# Mutating a minibinder against the class F sortase of Cutibacterium acnes

Target sequence: MPRSDDRVWVSVPAVGIDAPVTGTLHRSRGMWWPPSKSLGVSATGARLEATTGTTMLAGHVWEGTTAGVLYKLHDAQPGMAIGVTASHGTVSRFVVTDVRQVPSDRLPSWVWGAVSGPRCLVIVTCAGQPTDGAGPRHWSHNLIVTARQMH

Starting binder sequence: MTRRERIRKLLKRISRLIKKKGKKAQEKAFELAMKAQFLIRQLRYSGKKFSPSTIKKMLKLMDKALKLIVKGKSSKDFAKAAKKIMKALD

Nothing here was tested at the bench: all structures and effects on binding are computed predictions.

## Phe30→Trp

Phe30, on the binder's second helix, rests against target residues Pro13, Ala81, Ile82, Gly83 and Arg93. Tryptophan here is predicted to destabilize the complex severely, leaving no reliable binding geometry. Its larger ring may not fit this mostly nonpolar patch.

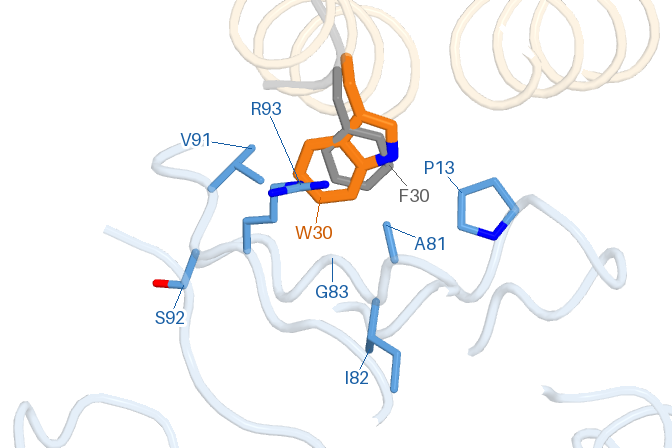
Phe30→Trp near target Pro13, Ala81, Ile82, Gly83 and Arg93, with the old side chain gray, the new one orange and target residues blue. In every panel, a dashed line is a polar contact in that particular model; the text follows the consensus of the predictions, so the two can differ.

## Met34→Val

One turn along, binder Met34 touches the target's Ser11, Gly83 and Val91. With valine, the modelled interaction gets much weaker and the binder's placement becomes uncertain. A short, branched side chain probably cannot match methionine's reach, and it also suits a helix less well.

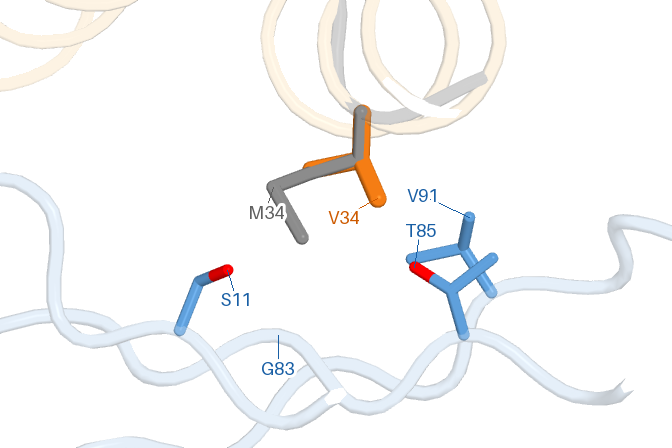
Met34→Val, superimposed on the parent's pose, with target Ser11, Gly83, Thr85 and Val91.

## Phe30→Ala

This variant trims the binder ring lying between target Pro13 and Arg93 to a methyl group. The modelled interface deteriorates sharply, and no dependable arrangement emerges. Alanine likely leaves the patch uncovered, so both larger and smaller side chains fall short.

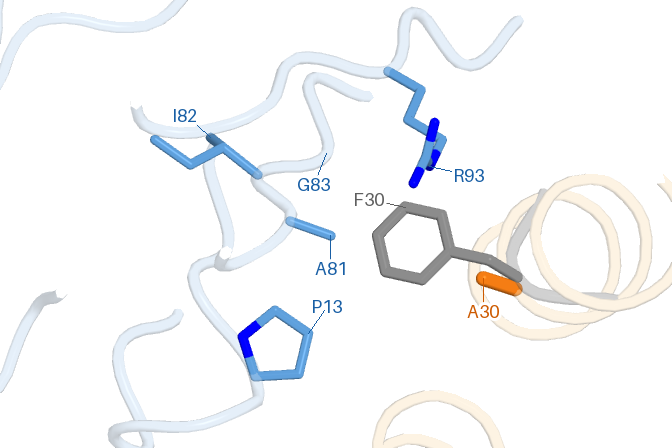
Phe30→Ala, overlaid on the parent's pose, with target Pro13, Ala81, Ile82, Gly83 and Arg93.

## Phe30→Ser/Phe38→His/Gln42→Asn

Besides Phe30, this variant replaces binder Phe38, which covers target Thr85, Ser87, His88 and Gly89, and Gln42, which touches target Ser4 and Asp5 and hydrogen-bonds to the Asp5 backbone. The combination is predicted to be harmful.

Ser30 makes no lasting contact, and Met34 shifts from target Ser11 to Pro13. His38 keeps its neighbours and adds a hydrogen bond to the Ser87 backbone, while Asn42 retains the Asp5 bond. Losing the Phe30 ring is a plausible cause, though the mutations cannot be separated.

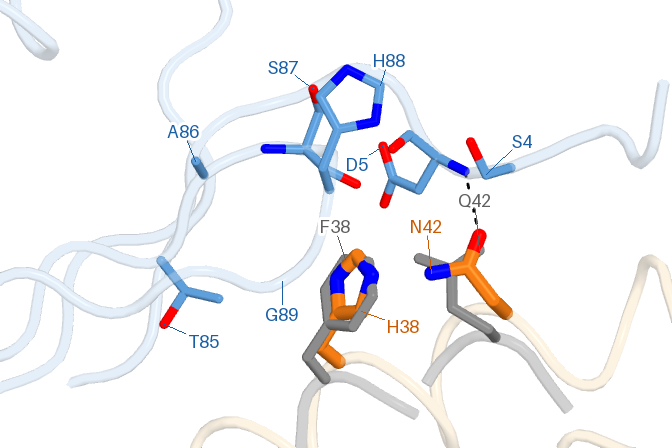
Phe38→His and Gln42→Asn with target Ser4, Asp5 and Thr85 through Gly89.

## Leu66→Ala

Leu66 reaches from the binder's third helix to target Pro13. Alanine is predicted to be highly damaging, and the model cannot place the binder with confidence. Leucine presumably helps Phe30 shield the proline's nonpolar ring from water.

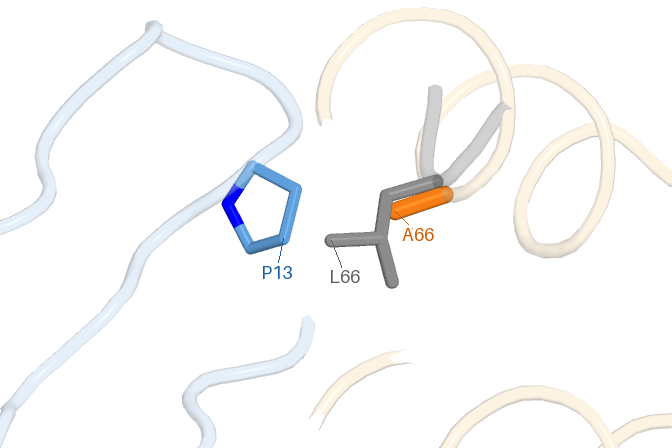
Leu66→Ala beside target Pro13.

## Gln37→His/Arg41→Asn/Tyr45→Gln

Binder Gln37 grazes target Ser11 and Asp18, Arg41 lies against Trp9 and forms a salt bridge with Asp18, and Tyr45 meets Arg3, Ser4 and Asp5. Together, the replacements are predicted to destabilize the complex greatly, with no trustworthy structure resulting. Losing a charge pair and an aromatic ring could both matter, but their shares are unknown.

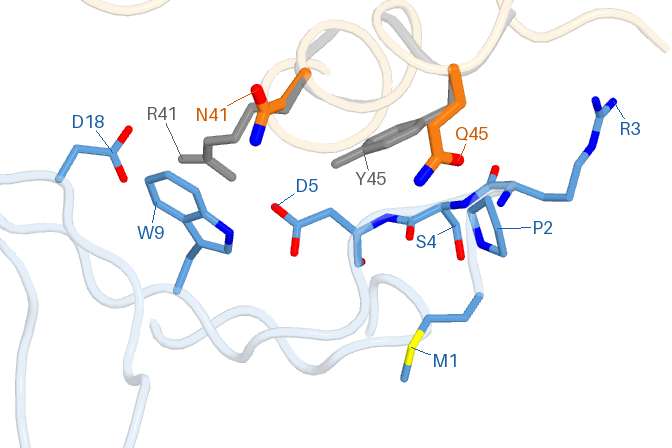
Arg41→Asn and Tyr45→Gln, placed on the parent's pose, with target Met1 through Asp5, Trp9 and Asp18.

## Gln42→His

Binder Gln42 sits against the loop containing target Ser4 and Asp5, hydrogen-bonding to the latter's backbone. With histidine the modelled interface improves, and this variant becomes the parent sequence. His42 touches only Asp5, so the contacts do not explain the gain.

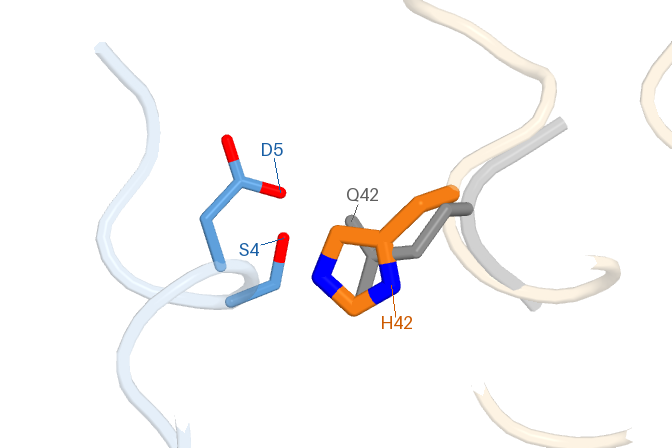
Gln42→His with target Ser4 and Asp5.

## Glu31→Val

Glu31, on the binder's second helix, contacts target Val91. In this parent, valine is predicted to be very harmful, and the binding geometry becomes unclear. A nonpolar residue would seem to suit Val91, and the contacts offer no explanation.

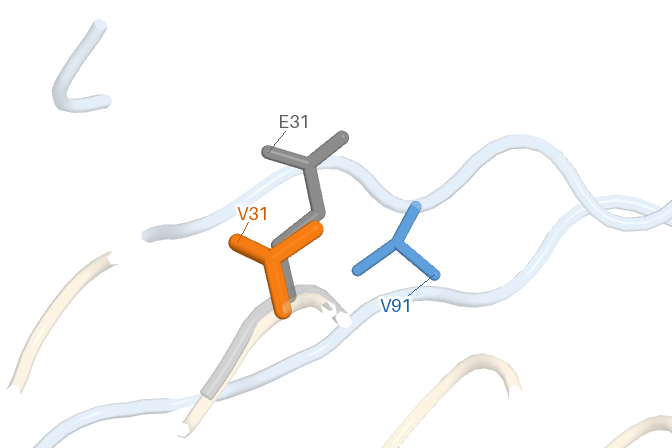
Glu31→Val next to target Val91.

## Asp63→Met

Asp63, on the binder's third helix, has no consistent contact with the target. Methionine is predicted to stabilize the complex substantially and joins His42 in the parent sequence.

Met63 reaches target Pro13, Gly16 and Asp18, while binder Gln37 gains a hydrogen bond to Asp18. The flexible side chain probably extends the nonpolar cover around Pro13, and removing a negative charge near Asp18 may relieve repulsion.

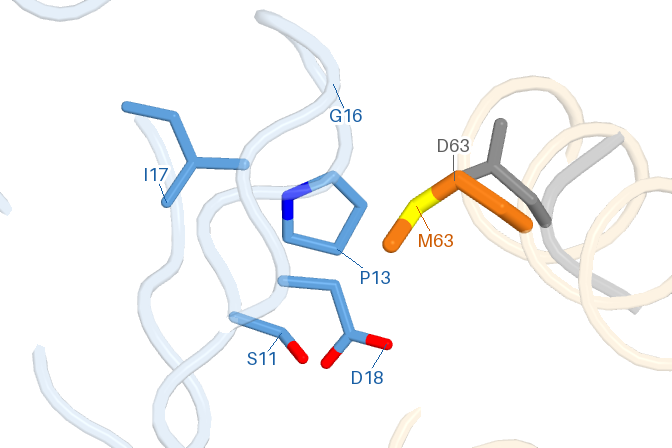
Asp63→Met with target Ser11, Pro13, Gly16, Ile17 and Asp18.

## Phe38→Asn

Binder Phe38 spans target Thr85 and the loop residues Ser87, His88 and Gly89. Asparagine is predicted to be tolerated, with no clear gain, so the parent stays. Asn38 touches only Thr85, and binder Lys35 picks up target Val91. The ring's loop contacts apparently contribute little, or the new contact compensates.

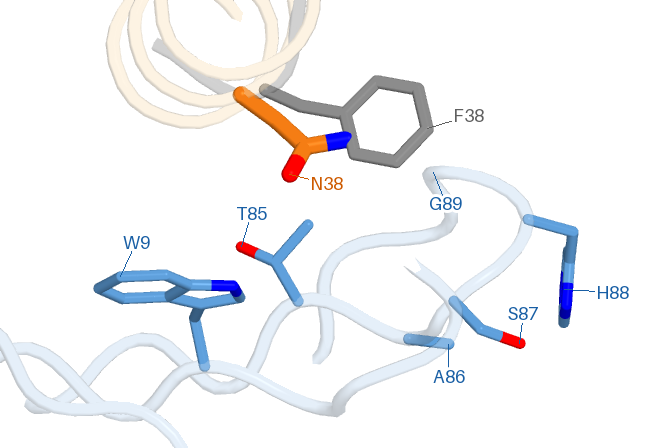
Phe38→Asn with target Trp9 and Thr85 through Gly89.

## Val70→Phe

Val70, on the binder's third helix, nestles against target Pro13 and Ala14. The modelled interaction gets far weaker with phenylalanine. Phe70 finds no stable contact, and binder Gln37 loses its bond to target Asp18, suggesting that the bulky ring fits poorly and disturbs the wider interface.

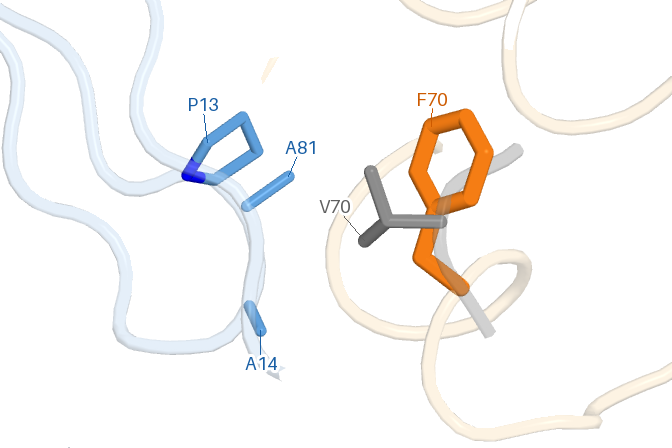
Val70→Phe with target Pro13, Ala14 and Ala81.

## Arg41→Gln

Binder Arg41, which leans on target Trp9 and pairs with Asp18, now changes alone. Glutamine is predicted to be severely damaging, and no convincing complex forms in the model. Being shorter and neutral, it cannot make the salt bridge and probably covers less of the tryptophan. Asparagine shares those limitations.

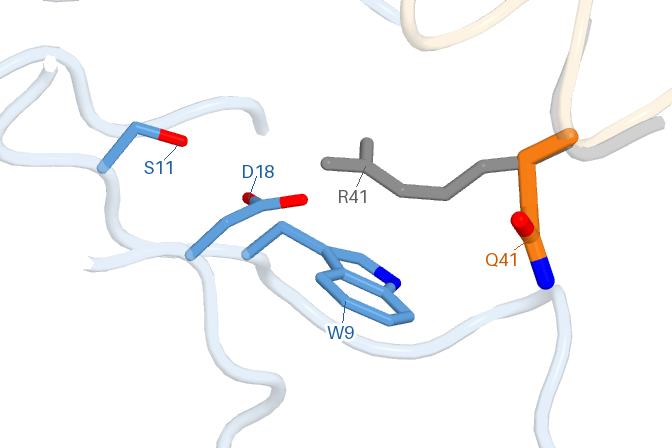
Arg41→Gln, superimposed on the parent's pose, with target Trp9, Ser11 and Asp18.

## Phe38→Tyr

This mutation adds a hydroxyl to the binder ring covering target Thr85, Ser87, His88 and Gly89. The modelled interaction is essentially unchanged, and the parent keeps phenylalanine. Tyr38 preserves those contacts and hydrogen-bonds to the Ser87 backbone, perhaps merely replacing a bond to water.

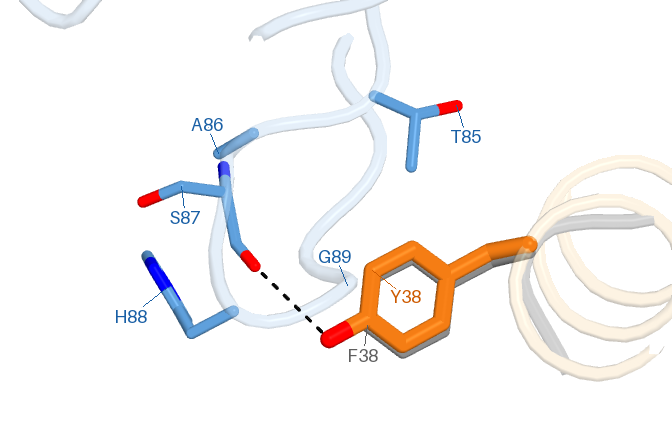
Phe38→Tyr with target Thr85 through Gly89.

## Phe30→Asp/Phe38→Arg/Tyr45→Glu

Charged residues replace binder Phe30 on the target's Pro13 patch, Phe38 by Thr85 and its neighbouring loop, and Tyr45, which in this parent touches only target Arg3. The modelled interface deteriorates drastically, leaving the binder without a well-defined position. Earlier variants make position 30 a suspect, but this one cannot apportion the loss.

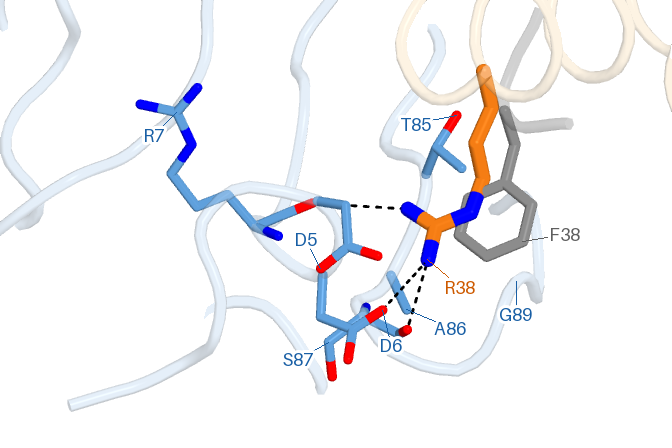
Phe38→Arg with target Asp5 through Arg7, Thr85 through Ser87, and Gly89.

## Phe30→Asp

Here only binder Phe30 changes, giving up its ring against target Pro13, Ala81, Ile82, Gly83 and Arg93. This is predicted to destabilize the complex strongly, again without a credible binding mode, so it alone could account for the preceding result. Any attraction to Arg93 seems insufficient to offset placing a charge on a largely nonpolar surface.

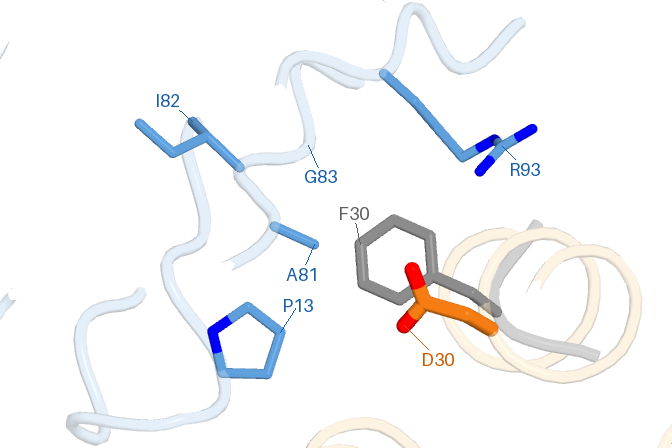
Phe30→Asp with target Pro13, Ala81, Ile82, Gly83 and Arg93.

## Glu27→Asn/Glu31→Val/His42→Gln

Binder Glu27 forms a salt bridge with target Arg93, Glu31 now only brushes Val91, and His42 touches Asp5, hydrogen-bonding to its backbone in this parent. The set is predicted to be advantageous, and all three mutations are kept.

Asn27 stays against Arg93 through a hydrogen bond, Val31 settles against Val91, and the restored Gln42 regains Ser4 while keeping the Asp5 bond. No single mutation can take the credit. Valine at 31 was predicted to be very harmful earlier, so its effect appears to depend on the surrounding sequence.

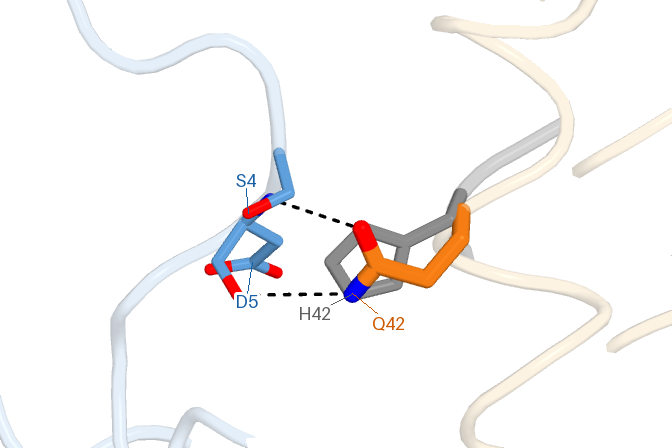
His42→Gln with target Ser4 and Asp5.

## The resulting design

The last variant is the best overall, carrying Glu27→Asn/Glu31→Val/Asp63→Met relative to the start. Its modelled interaction is much stronger than the starting binder's, and its interface is predicted with confidence.

Final binder sequence: MTRRERIRKLLKRISRLIKKKGKKAQNKAFVLAMKAQFLIRQLRYSGKKFSPSTIKKMLKLMMKALKLIVKGKSSKDFAKAAKKIMKALD

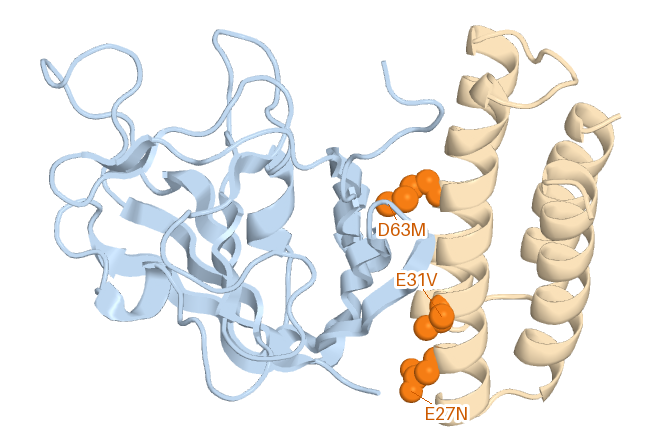
The final complex, with the target pale blue, the binder pale orange and side chains that differ from the start as orange spheres.

## What this target wants from a binder

The predictions favor well-fitted nonpolar side chains around target Pro13 and the adjacent strands: binder Phe30, long Met34 and Met63, Leu66, and compact Val70. They also favor a long, positive residue at binder position 41 to meet target Trp9 and Asp18, with Gln37 supplying a further hydrogen bond to Asp18.

Elsewhere the model is more permissive. Binder position 38 accepts phenylalanine, tyrosine or asparagine, and position 42 accepts glutamine or histidine depending on context. Asn27 and Val31 are supported only together, alongside Gln42 and Met63, and Tyr45 was never changed alone.

The predictions argue against enlarging, shrinking or charging Phe30, shortening Met34 or Leu66, adding bulk at Val70, neutralizing Arg41, and keeping aspartate at binder position 63 near the target's Asp18.